# Side-chain changes in a minibinder against a bacterial YrdC-like protein

The site on this bacterial YrdC-like domain-containing protein posed a mixed chemical problem. A few hydrophobic side chains lay among serines, threonines, lysines and acids, so a binder had to cover nonpolar surface while satisfying the polar groups around it.

Target sequence: MIVKIYNENPNPREIERVVSILRDGGILIYPTDTIYGMGCDALNVRAVEKICDLKGINPQKSNLSIICNDLSAISEYAKVDTPTFKLMKRNLPGPFTFILPTTSSLPKIYKNKKTVGIRVPDNPIIREIARALGNPILNTSVKDEEEEIEYITDPELIHEKWSDIAEIVIDGGLGGIEPSTVIDCTSDEPVIVRQGKGVLNL

The starting design was a 74-residue minibinder that faced the site with two helices and their connecting loop.

Starting sequence: GESPEERAEREARDAALHERIAPLLARVRVLMKFLLEIDDDGSNGVTVEEVDAAHEESERLQAEVDAVEAKLGQ

Modelled complex:
């Protein structure tokens, strides 16, 4: 199904519908502050594995990324020292993925690399969903290598392509094409691994 | 390998370790929520020393979590 949700005042009834789908292990497509995302409840291992299989993601080789509603929600799942907390506070919400060491609270599928990507997108819809769910949301991009631009930006065309897979597609308007900026915070100094949409405020 | 009895003992130790970890992480979350909600310029009536102390306590708790996590699976 496809549902329109507005940034200014996300309808609580629609948010609860989405949360119910996530609790049942469903796959959600949603707007962010970058490219449209495809995700699930991050603590539902079967749903996470389904997305990894679908997207060809090998968790042994790639960091998985999760959306949290704010910085305080991160501490259960990732380790954040003082310099990193201050850096993240200056830049989040925003189009950044911070790679951090995991805690033991994340399922084993996240712990093969012992690191996880953290997102707090500048998008109130997906943050409110994460807050209402009470768990982080596994986050992947809808982008495929050979995808035409309209199939990653236009929610109606995204829905057409993914309707057999995603239980719900949120229409939050046209999506972006530029990915998040990725910062590796697992060493003594932050390292920009990928320069995307966000310009890091040091 | 590990006998059924050895596995049960290891799993019981791991469960006890997770019971110790959970409240430590909950305390970190409370400190991070506090640090997130204040202004760093002191306008909330919180001194720089109080902010620094909260950061230090968060790091101390996370180090304690690390020490307990190192025992998992042993």
């Amino acid at each position: 199904m496809i549902v329109k949700i507005y940034n200014e005042n996300p309808n609580p009834r629609e948010i609860e519908r989405v949360v119910s789908i996530l609790r049942d292990g469903g796959i959600l497509i949603y707007p962010t502050d970058t490219i449209y995302g495809m995700g699930c409840d991050a603590l539902n291992v079967r749903a996470v594995e389904k997305i990894c299989d679908l997207k060809g993601i090998n968790p042994q080789k790639s960091n998985l990324s999760i959306i949290c509603n704010d910085l305080s929600a991160i501490s259960e799942y990732a380790k954040v020292d003082t310099p990193t907390f201050k850096l993240m506070k200056r830049n989040l919400p925003g189009p950044f993925t911070f790679i951090l060491p995991t805690t033991s609270s994340l399922p084993k599928i996240y712990k093969n690399k012992k690191t996880v990507g953290i997102r707090v997108p500048d998008n109130p819809i997906i943050r409110e969903i994460a807050r209402a769910l009470g768990n982080p949301i596994l986050n992947t991009s809808v982008k495929d290598e050979e995808e035409e631009i309209e199939y990653i930006t236009d929610p109606e065309l995204i829905h057409e392509k993914w309707s057999d897979i995603a239980e719900i597609v949120i229409d939050g308007g046209l999506g972006g094409i530029e990915p998040s900026t990725v910062i590796d915070c697992t060493s003594d100094e932050p390292v920009i691994v990928r320069q995307g949409k966000g310009v890091l405020n040091l | 390998g590990e006998s059924p009895e050895e596995r049960a003992e290891r799993e019981a130790r791991d469960a006890a370790l997770h019971e110790r970890i959970a409240p430590l992480l909950a305390r970190v979350r409370v400190l991070m929520k506090f640090l997130l909600e204040i202004d760093d310029d002191g306008s909330n009536g919180v001194t720089v020393e109080e902010v620094d102390a909260a950061h230090e306590e968060s790091e101390r708790l996370q180090a304690e979590v690390d020490a307990v996590e190192a025992k998992l699976g042993q």

All structures and outcomes described here were predicted by a model, and none was verified by experiment. Each trial was compared with the parent sequence, meaning the best design up to that point. Changes always refer to binder residues.

## 1. L36A

L36A, in the first helix, left predicted binding unchanged. Leucine had rested against the target's D70 and L71, and alanine still reached L71, suggesting that the D70 contact added little. The change was not kept.

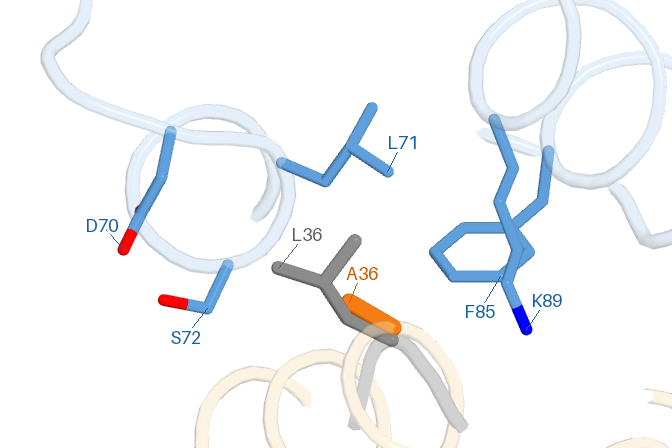
L36A is shown near target D70, L71 and F85, with the old side chain in gray, the new one in orange and target residues in blue. Dashes in these pictures mark polar contacts in a single prediction; only those that persist from model to model count as bonds in the text.

## 2. M32Y+E59L+E69Q

With M32Y+E59L+E69Q, the design was far less likely to bind, by the model. In the first helix, M32 had covered target S75, V80 and F85. In the second, E59 had hydrogen-bonded to target T82, while E69 had formed a salt bridge with target K79 and hydrogen bonds with S104. The variant could not be placed reliably and was dropped. Losing the carboxylates was a plausible cause, but no single change could be blamed.

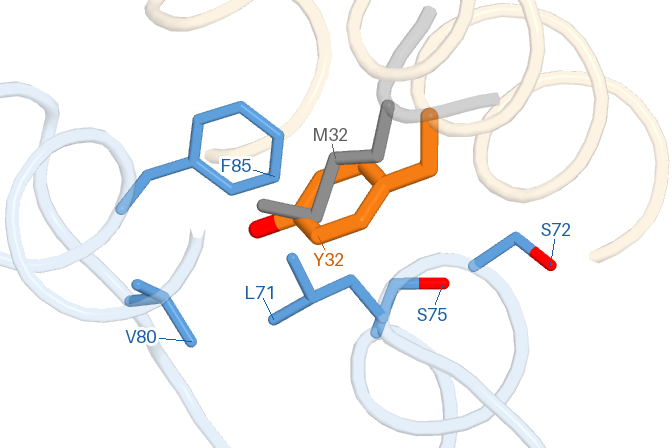
M32Y is shown beside target S75, V80 and F85.

## 3. L72Q

L72Q, near the binder's C-terminus, was predicted to be harmless. Leucine had only grazed target S104, and glutamine found no lasting partner. Elsewhere, binder L17 and H18 gained contacts with target S104 and S105, respectively, while binder R10 approached the similarly charged target K108. These effects may have cancelled, and the parent sequence stayed.

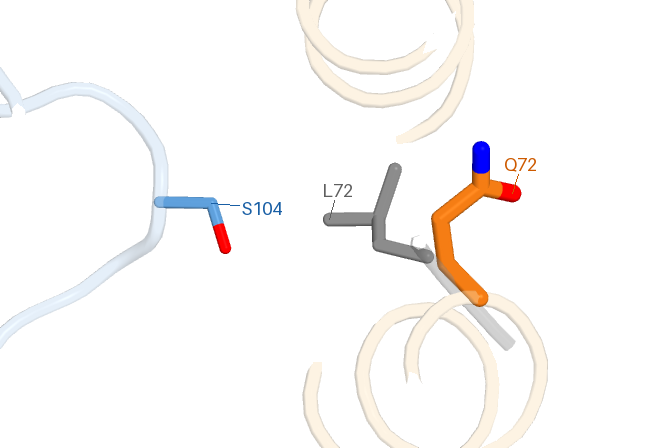
L72Q is shown with target S104.

## 4. D66T

Predicted affinity was much higher with D66T, in the second helix. Aspartate had lain against target K79 in a salt bridge, whereas threonine formed a hydrogen bond to it. Since binder E69 already paired with that lysine, a neutral partner may have cost less to strip of water than another acid, although the contacts alone did not explain so large a gain. D66T was carried forward.

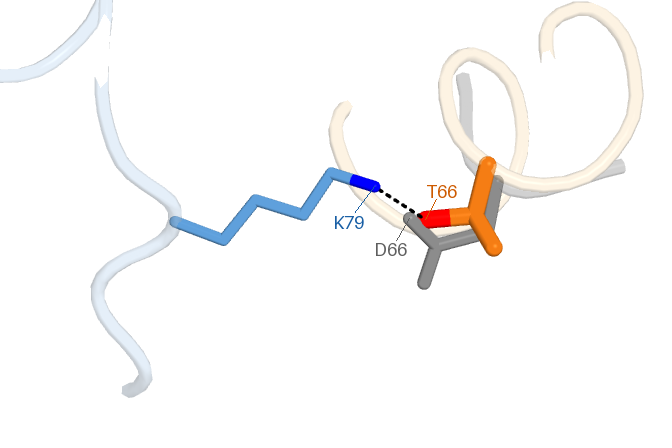
D66T is shown with target K79.

## 5. L25A+R29K

The first-helix pair L25A+R29K reduced predicted binding and was discarded. L25 had touched target E76 and T103, and alanine held neither. R29 had lain across target S72 and A73, and lysine kept only S72. Both changes gave up coverage, and this trial could not separate their effects.

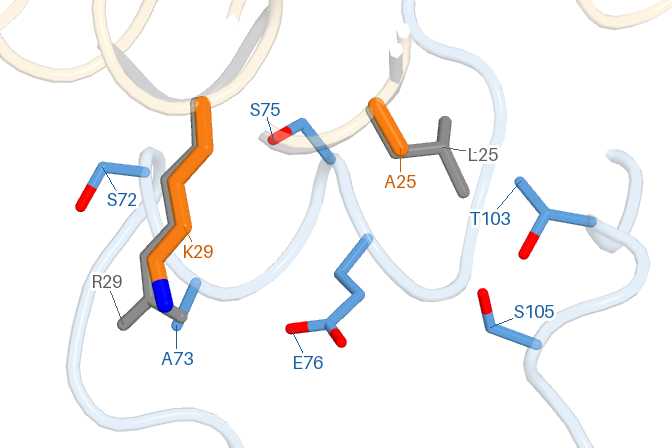
L25A and R29K are shown near target S72, A73, E76 and T103.

## 6. K33D+L35G

K33D+L35G, late in the first helix, ranked far worse and was not kept. Aspartate replaced lysine's packing against target S72 with a hydrogen bond. Glycine preserved the backbone hydrogen bond to target K89 but lost leucine's contact with F85, and it may also have loosened the helix. Binder H55 and E69 lost contact with target K86 and T103, respectively, while binder L17 and I21 met target S104, suggesting a shifted interface.

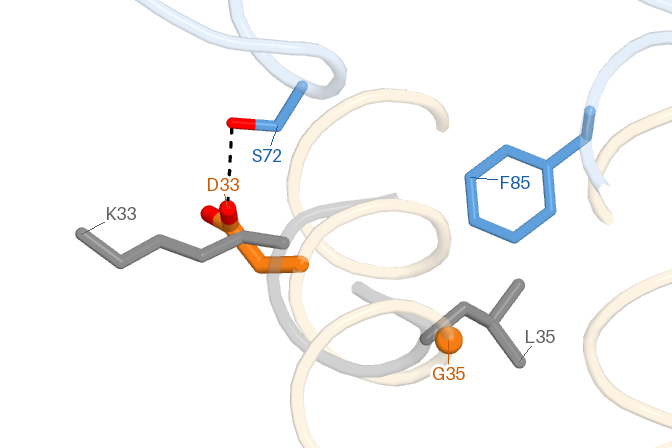
K33D and L35G are shown with target S72 and F85.

## 7. L25Q+D39E+T66I

Predicted affinity was much lower for L25Q+D39E+T66I, so the parent sequence stood. Q25 stayed against target E76 and exchanged the T103 contact for a hydrogen bond to S105. Loop position 39 had no steady partner with either acid. I66 touched target K79 but lacked threonine's hydroxyl to bond with it. That loss could have been costly, though it was not tested alone.

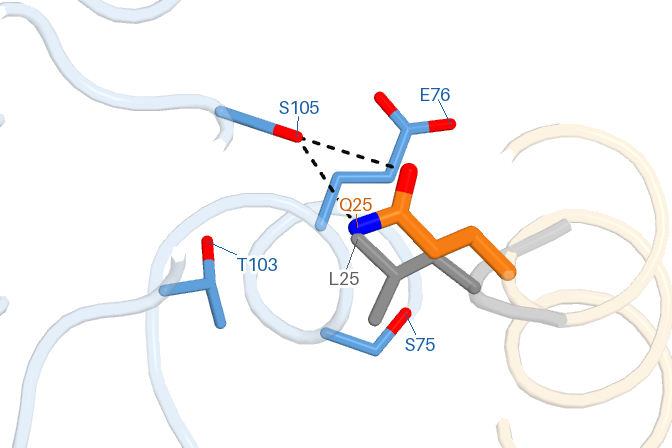
L25Q is shown among target E76, T103 and S105.

## 8. K33N+E69L+L72S

By the model, K33N+E69L+L72S made binding far less likely. In the parent sequence, K33 had touched target S72, L72 had brushed target S104, and E69 had linked target K79 with T103 and S104. The variant had no trustworthy placement and was set aside. As in trial 2, replacing E69 was a suspect, but other changes came with it.

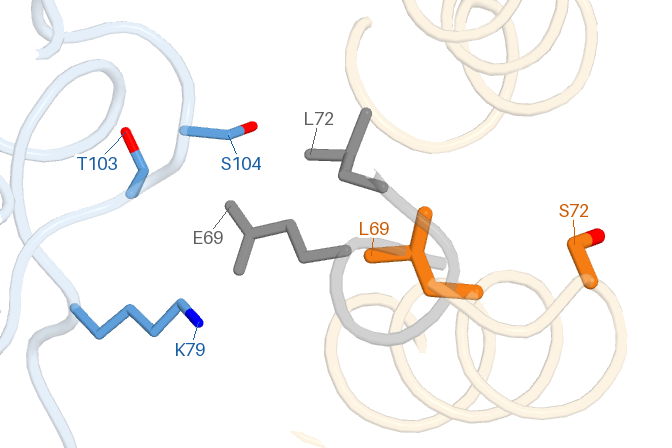
E69L and L72S are shown near target K79, T103 and S104, with the variant laid onto the parent sequence's pose.

## 9. L25V

L25V was predicted to be harmful and was not adopted. Valine kept the contact with target E76 but fell short of T103. Because both side chains are hydrophobic, the difference probably lay in reach, or in valine's poorer fit to a helix.

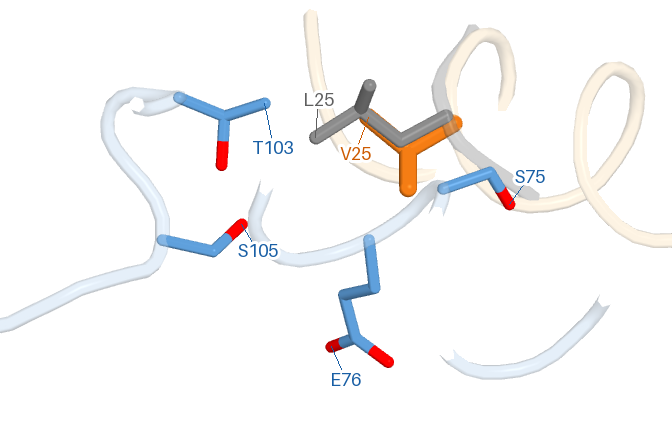
L25V is shown with target E76, T103 and S105.

## 10. H55T

H55T, in the second helix, sharply reduced predicted binding. Histidine had spanned target T82, F85 and K86, whereas threonine touched only T82. Binder M32 also lost target S75, and binder E59 lost its bond to the backbone of target T82. The ring therefore seemed to help seat other residues as well, and H55 was retained.

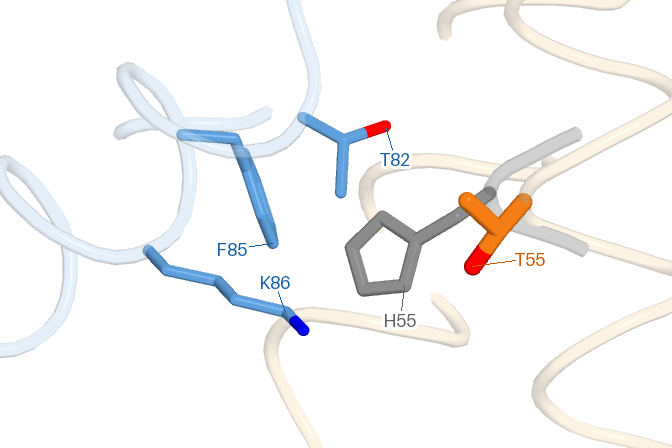
H55T is shown against target T82, F85 and K86.

## 11. M32W+L36A

M32W+L36A improved predicted binding and became the parent sequence. Tryptophan kept methionine's contacts with target S72, S75, V80 and F85 and added I74. Alanine kept target L71 but gave up D70 and K89. Since L36A alone had been neutral earlier, the broad aromatic ring was the likelier source of the gain, though alanine may have made room for it.

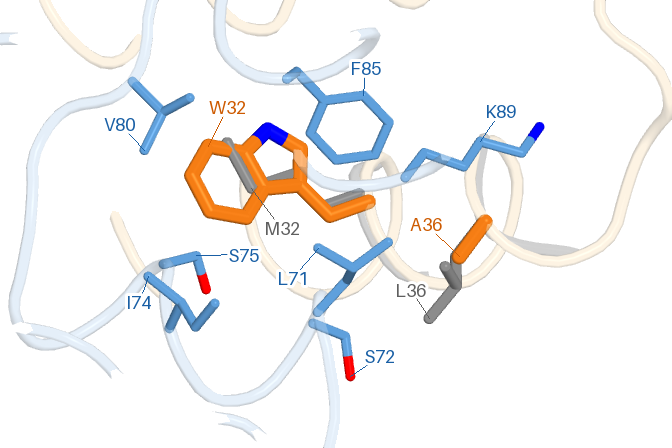
M32W and L36A are shown near target L71, I74, V80 and F85.

## 12. W32F+D39P+S43G

The combination W32F+D39P+S43G ranked better, and all three changes were carried forward. Phenylalanine held tryptophan's target contacts except I74, so that contact appeared dispensable. In the loop, P39 just skimmed target K89, where aspartate had made no steady contact, and position 43 remained without a partner. Binder R29 gained a backbone hydrogen bond with target S75. A neater ring fit or a more favorable loop shape could each have contributed.

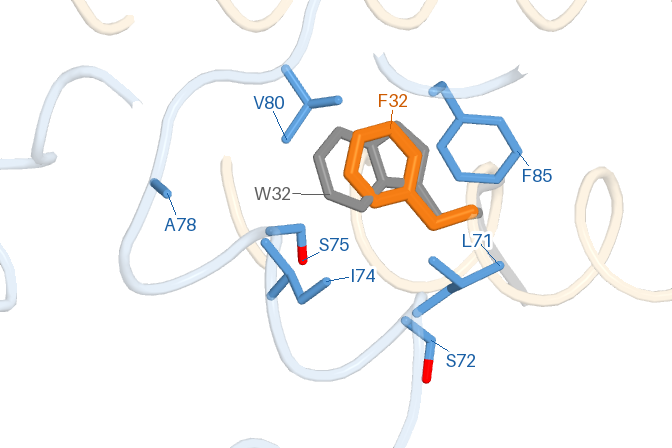
W32F is shown among target I74, S75, V80 and F85.

## 13. H18R

Predicted binding was unchanged by H18R, in the first helix. Histidine had leaned on target S104. Arginine bonded to that residue's backbone but brought positive charge near target K111, and binder E59 lost contact with target D81. The gain and costs may have balanced, and H18 stayed.

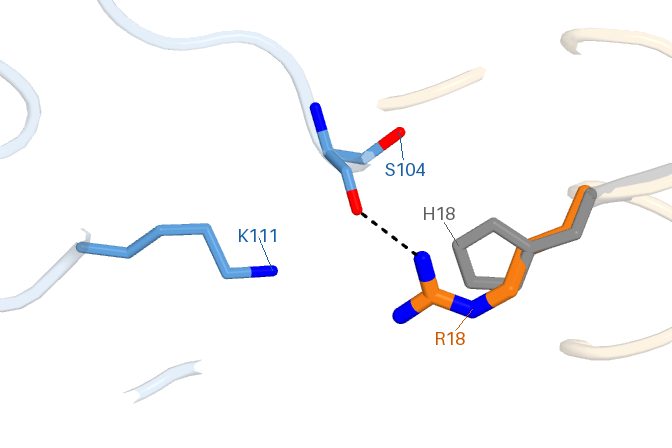
H18R is shown with target S104 and K111.

## 14. L25Q

On its own, L25Q ranked about level with the parent sequence and was not kept. Glutamine lost target T103 but still lay against E76, hydrogen-bonding to its backbone and to S105. These bonds may have offset the contacts lost between binder H18 and target S104, and between binder R29 and target A73 and S75. The result pointed toward T66I as the problem in trial 7, although the parent sequences differed.

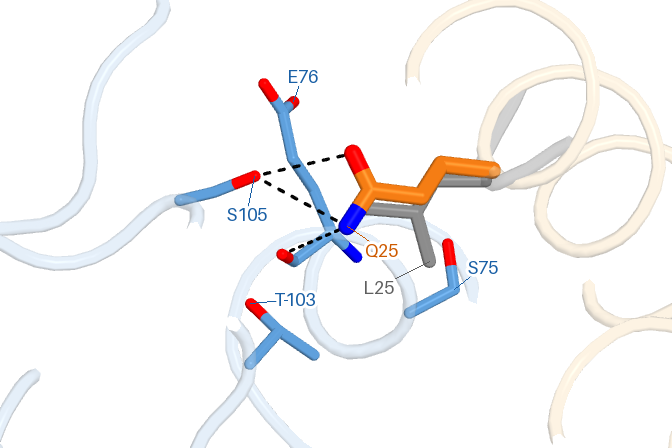
L25Q is shown beside target S75, E76, T103 and S105.

## 15. R29K

R29K alone was predicted to be harmless, and the parent sequence remained. Lysine kept target S72 but lost arginine's contact with A73, backbone bond with S75 and salt bridge with E76. Those interactions apparently counted for little, which made L25A the likelier cause of the decline in trial 5.

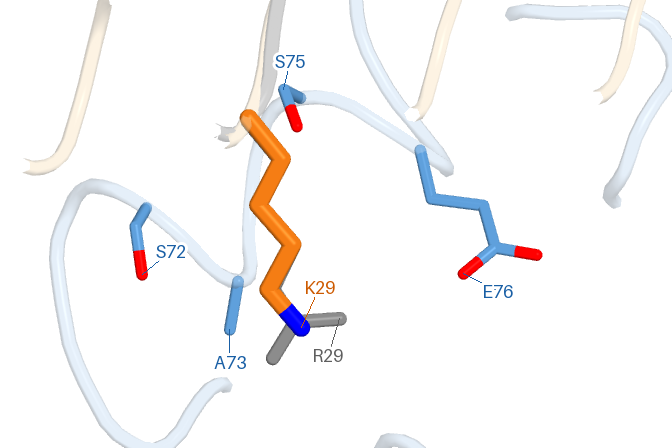
R29K is shown with target S72, A73, S75 and E76.

## 16. L25F+A36L+I38V

L25F+A36L+I38V lowered predicted affinity and was discarded. F25 touched target E76 and T103 as leucine had, and loop residue V38 preserved the backbone bond to target K89. L36 reached beyond target L71 to S72, F85 and K89, yet binder H18 and R29 lost the same contacts as in trial 14. Crowding by the larger side chains was possible, but the contacts gave no clear cause.

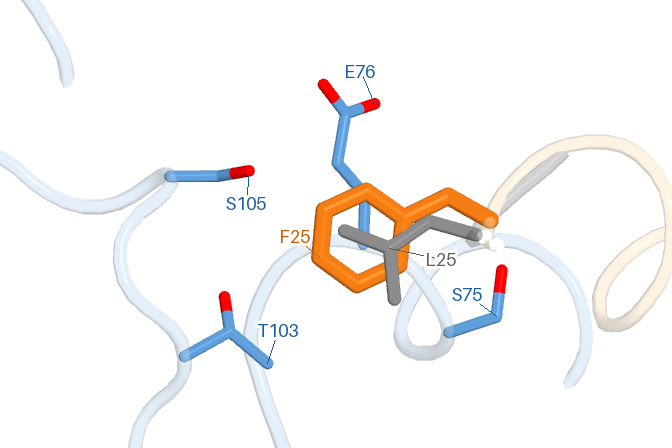
L25F is shown near target E76, T103 and S105.

## The best design and what the target favored

The best design came from trial 12 and carried M32F+L36A+D39P+S43G+D66T relative to the start. It ranked far better than the starting design, and its interface was predicted with confidence.

Final sequence: GESPEERAEREARDAALHERIAPLLARVRVLFKFLAEIPDDGGNGVTVEEVDAAHEESERLQAEVTAVEAKLGQ

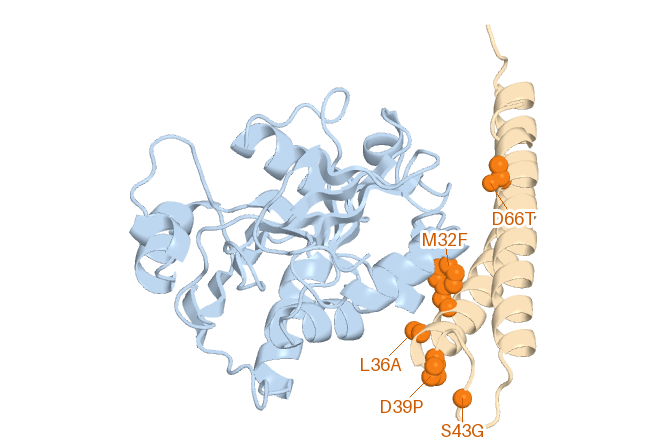
The final complex is shown with the target in pale blue, the binder in pale orange and the side chains that differ from the start as orange spheres.

The predictions favored close packing around target V80 and F85. This came from phenylalanine at binder position 32, accompanied by a small residue at 36, leucine at 35 and histidine at 55. Along the second helix they favored polar partners, most clearly threonine at 66 facing target K79. The best design also kept E59 for target T82, Q62 for the backbone of target V80, and E69 for target K79 and S104, while binder D40 paired with target K89. None of these four was changed alone.

At binder position 25, the model preferred a side chain that reached from target E76 to the T103–S105 loop, as leucine and glutamine did. Positions 18, 29 and 72 tolerated the single changes tried. The predictions argued against shortening L25 or H55. Less certainly, because the evidence came from combined changes, they also argued against glycine at 35 and against replacing the polar partners at 59, 66 and 69 with hydrophobic side chains.